Mutations in an antibody Fv directed at a sensory rhodopsin transducer

The surface covered by the binder on this target, a sensory rhodopsin transducer from Eubacteriales, comprised exposed strand residues, a short helical turn and the surrounding loops.

Target sequence: MDYGNKVWIFPDAELPPEGVNTIAGHESVIITNVGRKDAHVKITLFYTDKEPFCDLEVKVNAQRVRCLRTNETMDFGKHTAVFGQQYSIMLESDVPIIAQYGRAEPRTVAFYTTPGYACE

Starting Fv: VH: EVQLQQSGTVLARPGASVKMSCKASGYTFTDYRIHWVKQRPGQGLEWIGTINPRYDDESYNQKFKGKAKLTAVTSASTAYMEVSSLTNEDSAVYYCTRRPYYSYHGMDYWGQGTSVTVSS VL: DVLMTQTPLSLPVSLGDQASISCRSSQSLLPGDGYNRLEWYLQKPGQSPKLLIYKASNRASGVPDRFSGSGSGTDFTLKISRVEAEDLGVYYCFQYYDTPTFGGGTKLEIK

Predicted structure:
């Protein structure tokens, strides 16, 4: 049995404001690599009003978990999320991974996570 | 009370390695990244790298890749830095400090520093 | 890498004077979330650095209101309205927009 998928899509991404709570508003993409080989993951961002951006790559070591913050330049380079901008995130990995999107939304004191849409 | 207690002074020979520790107390260790900073005598501050003990996530200043290795043991609330192939240029005080993962506040607590002297 | 240029290198003052320290980055520190990745630290003689300002203009807990930070993007300023003896030491700006780097430091000292 192969665990995970090579392609994941999170259709509904948007960076929330910082807010006033002790945990600031944020987004995260959490990637678990259950395999024995390092994962090399390409990230594509889709927007409502401009061409996709596809020049991001990250590594997730074998048998490890990594969390990417969409407003951290060390995770998303020059294409960090813009406050209030609707977009989607696609992950393309050279080995199967398991991925989850999370958002801490301080305007409603809500925190939620969702699995992505997994593809071959 | 938040504390970052660093290991004691090291006298080392060229070519050796040193592994120093940074023991955290008074807060949830996995809610903060640990950053390491070098300061040579009479010189300014130089960022070495960071580790997030919650996730498999470490980053280095390019100057220190292969020179410094960061690890953390969450059950002991302790971060470590190993500096290898020591030369006189590695003689410095090395600080650990924390940065919150879930807010935009800066490096609010620092260890007292570990002094390393490399001599023939 | 983002280069951080601090001026002046040394700032002699009399107690009670206003002090102003400049920090310039080689690229903007303001990403799309609207929060400048710029901080100010003070290192007093024989001590570890201490956080003064985060997000360019927010005072850290316990920092007196005589310290203020301003600026955005590439040009940032730290001001001390009335210098006290405990303010003496070396001030560093720090960016974490990209691979983190410190400025070269500004030594605040008595004339």
């Amino acid at each position: 049995m192969d665990y995970g998928n090579k392609v994941w899509i999170f259709p509904d991404a948007e960076l929330p404001p910082e807010g006033v709570n002790t945990i600031a508003g944020h987004e995260s993409v959490i990637i678990t690599n259950v395999g024995r080989k390092d994962a090399h993951v390409k990230i594509t961002l889709f927007y409502t009003d401009k061409e996709p951006f596809c020049d991001l790559e990250v590594k997730v070591n074998a048998q490890r978990v990594r969390c990417l913050r969409t407003n951290e330049t060390m995770d998303f380079g020059k294409h960090t999320a813009v406050f209030g901008q609707q977009y989607s995130i696609m992950l393309e990995s050279d080995v199967p991974i398991i991925a989850q999107y999370g958002r801490a939304e301080p305007r409603t004191v809500a925190f939620y996570t969702t699995p992505g849409y997994a593809c071959e | 009370e938040v504390q970052l207690q660093q290991s004691g002074t090291v006298l080392a020979r060229p070519g050796a390695s040193v592994k120093m520790s940074c023991k955290a107390s008074g807060y949830t260790f996995t809610d903060y990244r640990i950053h390491w900073v070098k300061q040579r005598p009479g010189q300014g501050l130089e960022w070495i790298g960071t580790i997030n003990p919650r996730y498999d996530d470490e980053s280095y200043n390019q100057k220190f890749k292969g020179k410094a290795k960061l690890t953390a043991v969450t059950s002991a609330s302790t971060a470590y830095m190993e500096v290898s192939s020591l030369t006189n240029e590695d003689s410095a005080v090395y600080y650990c400090t924390r940065r919150p993962y879930y807010s935009y506040h800066g490096m609010d607590y620092w260890g007292q520093g570990t002094s390393v002297t490399v001599s023939s | 890498d983002v280069l951080m240029t601090q001026t002046p290198l040394s700032l002699p003052v009399s107690l009670g004077d206003q002090a102003s320290i400049s920090c310039r980055s080689s690229q903007s520190l303001l990403p799309g979330d609207g929060y400048n990745r710029l901080e100010w630290y003070l290192q007093k003689p024989g001590q570890s650095p201490k956080l003064l300002i985060y997000k360019a203009s927010n005072r850290a807990s316990g920092v007196p209101d005589r310290f203020s930070g301003s600026g955005s993007g590439t040009d940032f300023t730290l001001k001390i309205s009335r210098v006290e003896a405990e303010d003496l030491g070396v001030y560093y700006c720090f960016q974490y927009y990209d691979t983190p780097t410190f400025g070269g430091g500004t030594k605040l000292e008595i004339k």

Numbering runs sequentially along each chain, and residues without a VH or VL label belong to the target. At the outset, CDR-H2 lay along the strand from Arg64 to Cys67, while CDR-H3 reached Ile23, Ala24 and Arg69 and shared Glu18 and Asn71 with CDR-L1. CDR-L3 covered Thr73 and Met74.

All structures and effects described here came from computational prediction, and none was measured. Each variant was built on, and compared with, the best design so far, termed the template.

1. The first mutation was VH aspartate 57 to asparagine, in CDR-H2, where the carboxylate lay near the like charge of Asp75. Predicted binding was essentially unchanged, and the template was kept. The asparagine packed against Arg66. Neutralising a residue close to both an acid and a base may have removed as much attraction as repulsion.

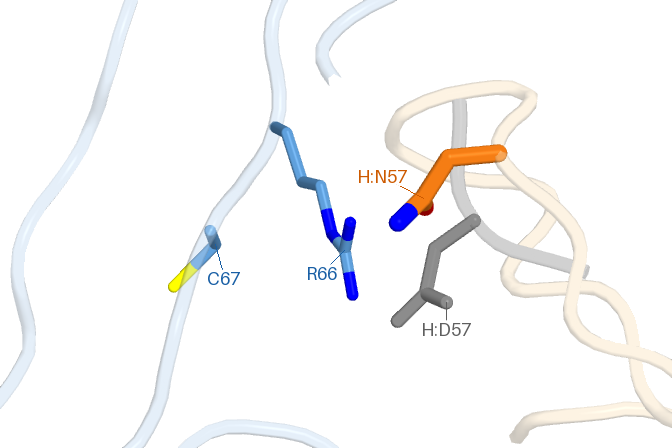
VH aspartate 57 to asparagine beside Arg66 and Cys67, with the old side chain in gray, the new one in orange and target residues in blue. Here and below, any dashes link polar atoms that lie close in one sampled model; only those that persist from model to model count as bonds in the text.

2. VH glutamate 58 to aspartate was combined with VL tyrosine 35 to arginine. The glutamate had no stable target contact, while the CDR-L1 tyrosine packed on Glu18 and hydrogen bonded to its backbone. The pair was predicted to boost binding and became the template. VL Arg35 still packed on Glu18 and now formed a salt bridge with it, whereas VH Asp58 made no lasting contact. Engaging the Glu18 carboxylate was the likelier source of the gain, although the mutations were not separated.

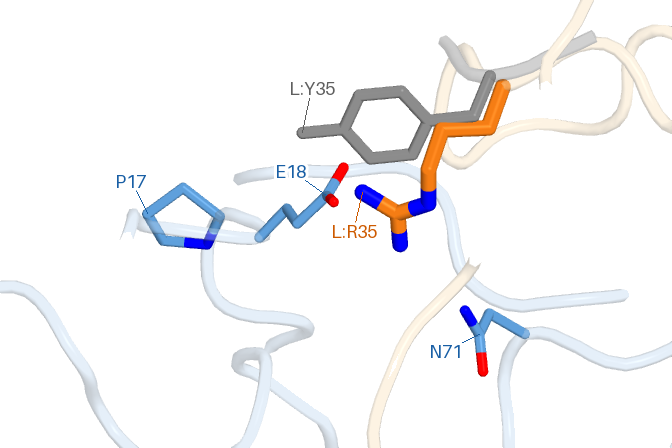
VL tyrosine 35 to arginine, with Pro17, Glu18 and Asn71.

3. This variant changed VH tyrosine 55 to phenylalanine, VL aspartate 33 to leucine and VL arginine 35 to lysine. These residues had, respectively, packed on Val65 and Cys67, hydrogen bonded to Asn71 and paired with Glu18. The predicted effect was strongly negative. The phenylalanine retained its packing, but both new VL side chains disengaged, the binder shifted, and backbone hydrogen bonds to Val65 and Arg69 disappeared. Leucine cannot hydrogen bond through its side chain and lysine is shorter than arginine, so CDR-L1 had probably lost its hold.

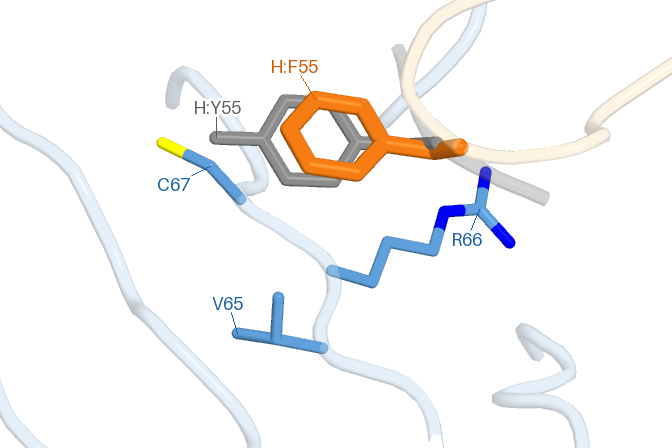
VH tyrosine 55 to phenylalanine near Val65, Arg66 and Cys67, with the old binder laid onto the new pose.

4. The salt bridge to Glu18 was altered on its own by mutating VL arginine 35 to asparagine. Binding was predicted to stay about level, so arginine remained. The asparagine hydrogen bonded to Glu18, while VH Tyr101 ceased to pack on Arg69. A neutral hydrogen bond donor could apparently stand in for the positive charge.

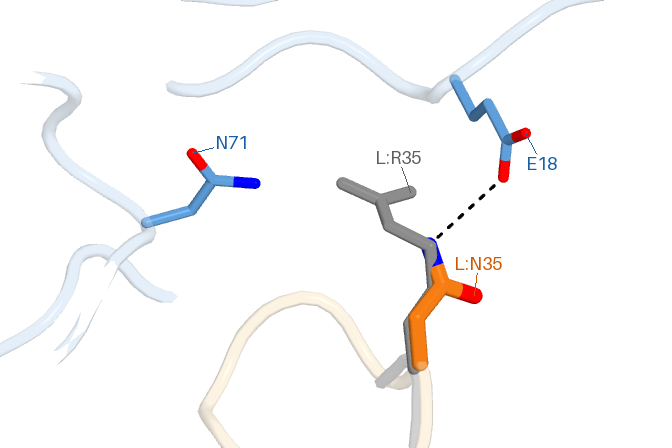
VL arginine 35 to asparagine, with Glu18 and Asn71.

5. VH tyrosine 55 to phenylalanine, at the contact with Val65 and Cys67, was next joined by VH arginine 99 to tryptophan and VL proline 31 to alanine. The arginine had no steady partner on the target, and the proline grazed Thr80. Together they were predicted to diminish binding. The phenylalanine added packing on Arg66, the tryptophan found no partner and the alanine still grazed Thr80. Despite a new salt bridge from VH Arg33 to Asp75, the backbone hydrogen bonds of VH Asp56 to Val65 and VH Tyr101 to Arg69 were lost. The bulky tryptophan may have disturbed the loops indirectly, but its effect was not isolated.

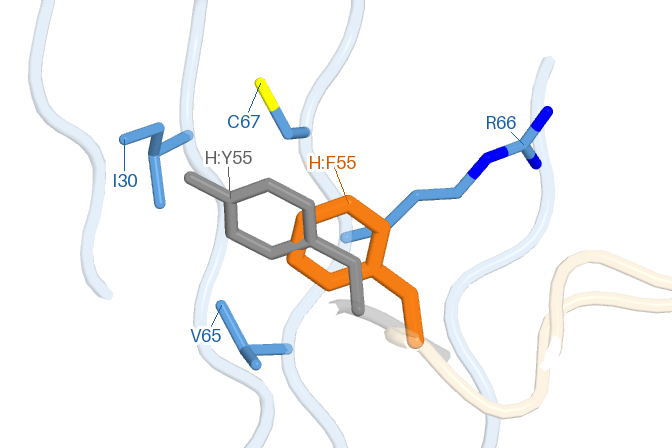
VH tyrosine 55 to phenylalanine among Ile30, Val65, Arg66 and Cys67.

6. Three VH mutations followed: threonine 28 to aspartate, tyrosine 104 to tryptophan and aspartate 108 to glutamine. Only the CDR-H3 tyrosine had engaged the target, packing on Glu18 and Ala24 and hydrogen bonding to Asn71 and the Gly25 backbone. The predicted effect was negative. The tryptophan packed on Glu18 and Asn71 but made neither hydrogen bond, and the other two positions stayed out of contact. A larger ring seemed a poor substitute for the tyrosine hydroxyl.

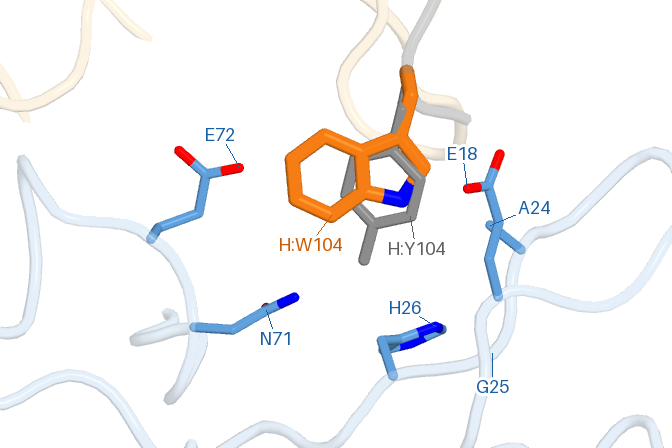
VH tyrosine 104 to tryptophan, with Glu18, Ala24, Gly25 and Asn71 among the surrounding residues.

7. VH serine 103 to threonine and VH tyrosine 104 to alanine were combined with VL proline 100 to glutamine. Beside the tyrosine and its network of contacts, the serine brushed Thr22 and Ala24, while the proline lightly touched Met74. Predicted binding diminished. Neither new VH residue held the target, and the glutamine only brushed Met74. The binder moved, gaining a salt bridge from VH Asp57 to Arg66 but losing the packing of VH Tyr55. Removal of the ring probably deprived CDR-H3 of an anchor.

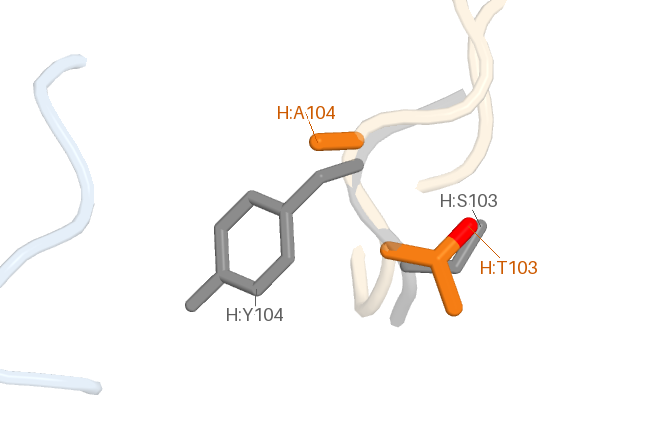
VH tyrosine 104 to alanine and VH serine 103 to threonine, with the old binder laid onto the new pose and no target residue close enough to draw.

8. The mutations here were VH tyrosine 101 to isoleucine, VH tyrosine 104 to arginine and VL arginine 37 to threonine. VH Tyr101 had packed on and hydrogen bonded to Arg69, VH Tyr104 had spanned Glu18, Gly25 and Asn71, and VL Arg37 had bound Glu72 and the Asn71 backbone. The combination was predicted to diminish binding sharply. In a shifted pose, the isoleucine merely grazed Glu72, the new arginine bonded only to the Asn71 backbone, and the threonine had no stable contact. Losing two aromatic rings and a salt bridge together likely undermined the centre of the interface.

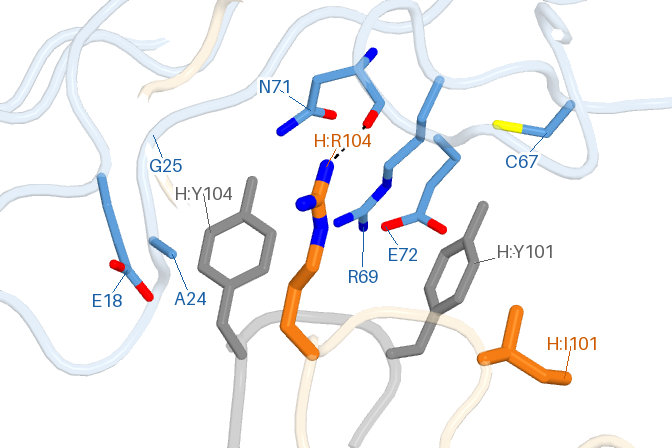
VH tyrosine 104 to arginine and VH tyrosine 101 to isoleucine, with residues including Glu18, Arg69, Asn71 and Glu72.

9. VH tyrosine 55 to lysine, VH serine 59 to tyrosine and VL arginine 37 to tyrosine replaced, in turn, the ring on Val65 and Cys67, a marginal contact with Met74, and the partner of Asn71 and Glu72. For this set the predicted effect was negative. VH Tyr59 hydrogen bonded to Arg66, Met74 and Asp75, and the lysine to the Cys67 backbone. VL Tyr37 kept the bond to Asn71 without the salt bridge. However, VH Asp56 lost Asn61, Arg64 and Val65, suggesting that the new polar contacts did not compensate for loosening CDR-H2 from the strand.

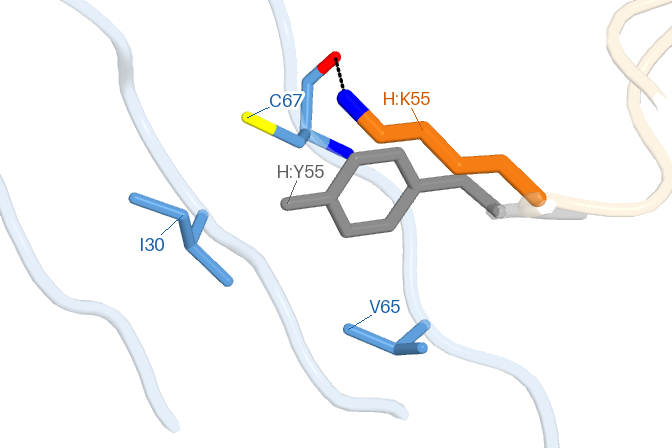
VH tyrosine 55 to lysine, with Ile30, Val65 and Cys67.

10. VL glycine 32 to phenylalanine placed a side chain on a CDR-L1 residue that formed a backbone hydrogen bond with Phe83. This single mutation was predicted to diminish binding. The phenylalanine bonded to the Lys78 backbone instead and packed on Lys78 and His79, while distant VH Asp56 lost its hydrogen bonds to Asn61 and Val65. Glycine probably allowed a close approach of the backbones that the ring could not.

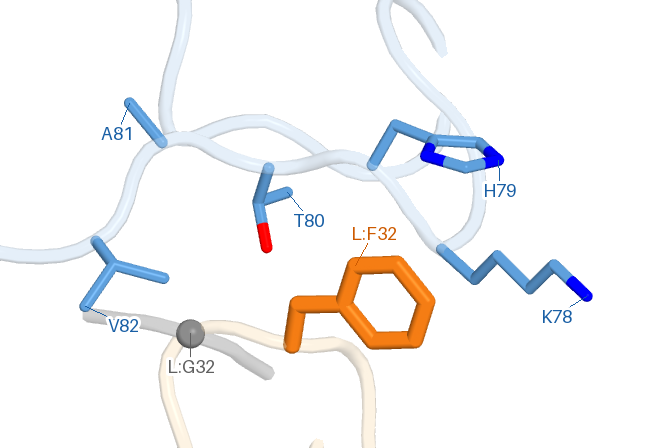
VL glycine 32 to phenylalanine beside the stretch from Lys78 to Val82.

11. VH tyrosine 101 to phenylalanine removed the hydroxyl from the CDR-H3 residue lying against Arg69. The predicted effect was positive, and the variant became the template. The phenylalanine kept the packing and backbone hydrogen bond with Arg69 and also packed on Cys67. The hydroxyl had no evident target partner, so a wholly nonpolar ring presumably settled more easily on this patch.

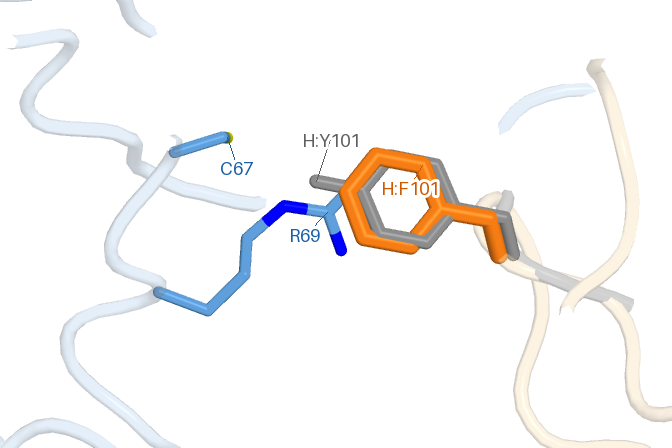
VH tyrosine 101 to phenylalanine, with Cys67 and Arg69.

12. VH serine 103 to glycine was paired with VL tyrosine 97 to tryptophan. The serine skimmed Thr22 and Ala24, and the CDR-L3 tyrosine packed on Thr73 and hydrogen bonded to it through its backbone. Binding was predicted to diminish greatly. The glycine made no steady contact, while the tryptophan retained Thr73 and reached Lys78. Elsewhere, VH Tyr55 lost Ile30, VH Tyr104 traded its Gly25 bond for one to Arg69, and VL Asp33 stopped packing on Asn71. These scattered changes did not clearly explain so large a loss.

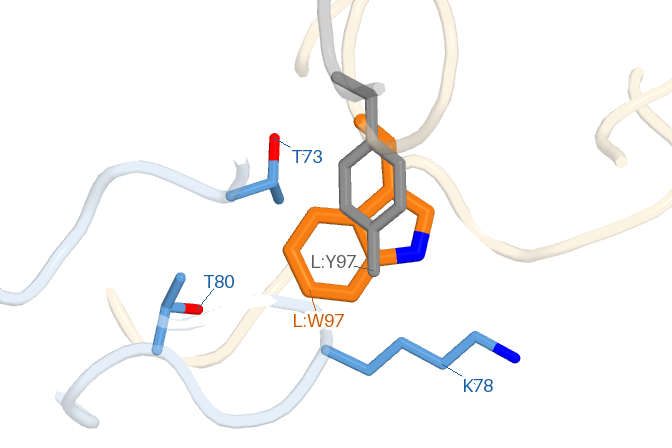
VL tyrosine 97 to tryptophan, with Thr73, Lys78 and Thr80.

13. VH serine 103 to glycine and VL tyrosine 97 to tryptophan, facing Ala24 and Thr73 respectively, were tested with VH aspartate 31 to asparagine, at a CDR-H1 position lacking stable contacts. The predicted effect was negative, though less severely. The asparagine remained unengaged, the glycine grazed Ala24, and the tryptophan packed on Thr73, Lys78 and Thr80. VL Gln27 and VL Asp98 also engaged Lys78, but VL Arg37 lost its salt bridge to Glu72. The added contacts around Lys78 appeared to bring no net benefit.

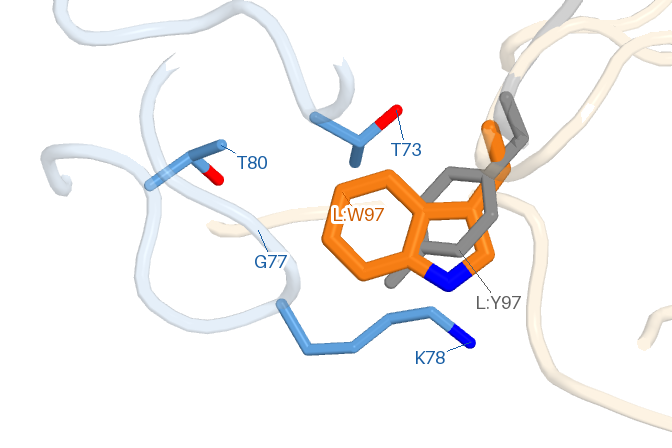
VL tyrosine 97 to tryptophan among Thr73, Gly77, Lys78 and Thr80.

14. VH aspartate 31 to asparagine, away from the contacts, and VL tyrosine 97 to tryptophan, on Thr73, were then made with VH Ser103 intact. This pair, too, was predicted to diminish binding. The tryptophan again extended to Lys78 and Thr80, and the Glu72 salt bridge was again absent. As the only mutation common to variants 12 to 14, the tryptophan was the probable liability, perhaps because its bulk altered how VL sat on the target.

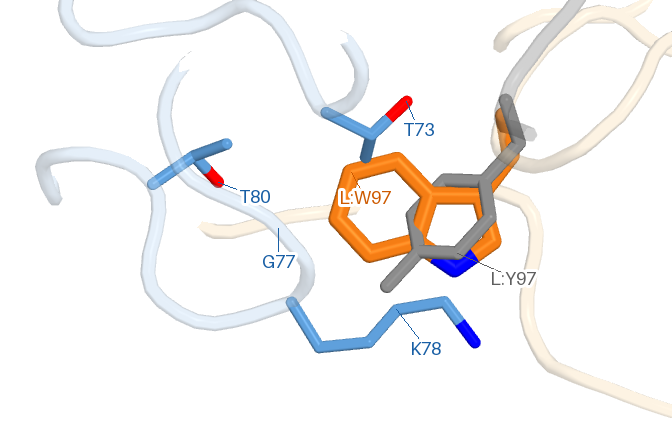
VL tyrosine 97 to tryptophan, with Thr73, Gly77, Lys78 and Thr80.

15. VH aspartate 31 to asparagine and VH serine 103 to glycine were combined with VL proline 31 to alanine. The aspartate had no steady contact, the serine brushed Thr22 and Ala24, and the proline brushed Thr80. The three were predicted to boost binding and were carried into the template. The asparagine stayed out of contact, the glycine grazed Ala24, and the alanine grazed Thr73 and Thr80. VL Arg37 gained packing on Thr73 but lost Glu72, and VH Tyr104 lost its Gly25 bond. The contacts did not explain the gain, although greater loop flexibility may have contributed. The contrast with variant 13 further implicated VL Trp97.

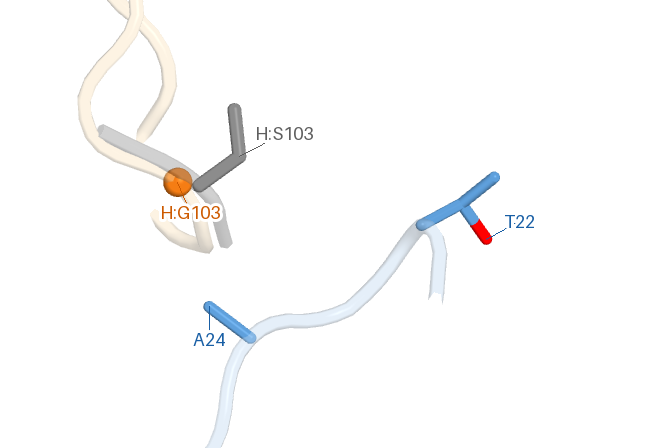
VH serine 103 to glycine, with Thr22 and Ala24.

16. VH tyrosine 55 to serine, VL arginine 35 to serine and VL proline 100 to serine replaced the residues resting on Ile30, Val65 and Cys67, on Glu18, and on Met74, respectively. The predicted effect was severely negative. No reliable arrangement of the complex emerged, so new contacts could not be assigned. Small serines at three separate contact sites probably left too little to hold the binder in place.

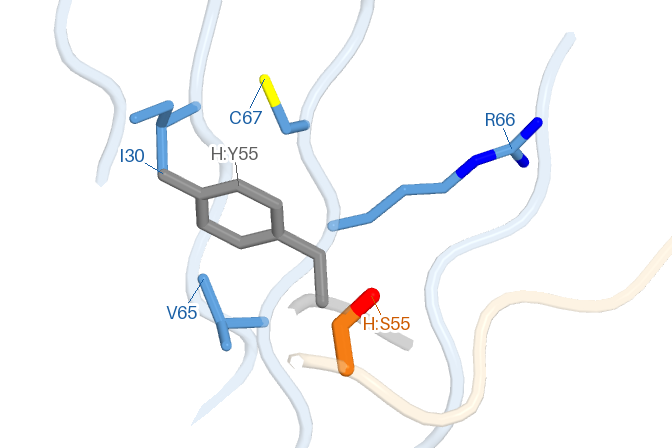
VH tyrosine 55 to serine near Ile30, Val65, Arg66 and Cys67, with the variant laid onto the earlier design's pose.

Variant 15 was the best design overall, with a confidently modelled interface and far better predicted binding than the start. In VH it carried aspartate 31 to asparagine, glutamate 58 to aspartate, tyrosine 101 to phenylalanine and serine 103 to glycine. In VL it carried proline 31 to alanine and tyrosine 35 to arginine.

Final Fv: VH: EVQLQQSGTVLARPGASVKMSCKASGYTFTNYRIHWVKQRPGQGLEWIGTINPRYDDDSYNQKFKGKAKLTAVTSASTAYMEVSSLTNEDSAVYYCTRRPFYGYHGMDYWGQGTSVTVSS VL: DVLMTQTPLSLPVSLGDQASISCRSSQSLLAGDGRNRLEWYLQKPGQSPKLLIYKASNRASGVPDRFSGSGSGTDFTLKISRVEAEDLGVYYCFQYYDTPTFGGGTKLEIK

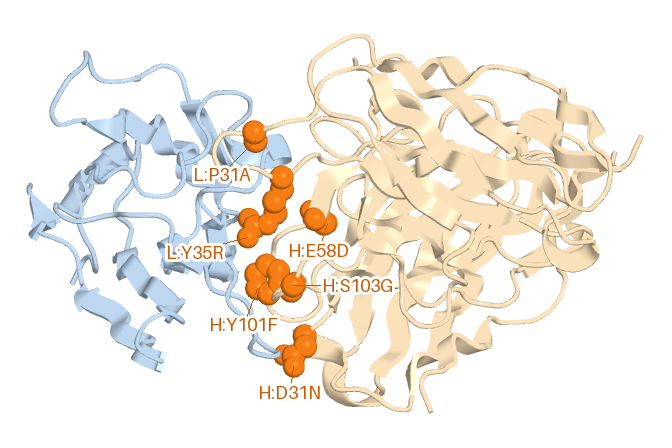
The final complex, with the target in pale blue, the binder in pale orange and side chains that differ from the start as orange spheres.

The predictions favored aromatic packing and backbone hydrogen bonds along the target's exposed strand, with VH Tyr55 over Ile30, Val65 and Cys67, VH Asp56 paired with Val65, and a nonpolar phenylalanine at VH 101 against Cys67 and Arg69. Around Glu18 and Asn71 they favored hydrogen bonding side chains: tyrosine at VH 104, aspartate at VL 33, arginine at VL 37, and arginine or asparagine at VL 35. Glycine suited the approach of VL 32 to Phe83, and tyrosine suited VL 97 on Thr73. The changes to avoid, mostly inferred from combined mutations, were added bulk at VL 32 or VL 97, replacement of the tyrosine at VH 55 or VH 104, and new peripheral contacts gained at the expense of the backbone hydrogen bonds to the strand.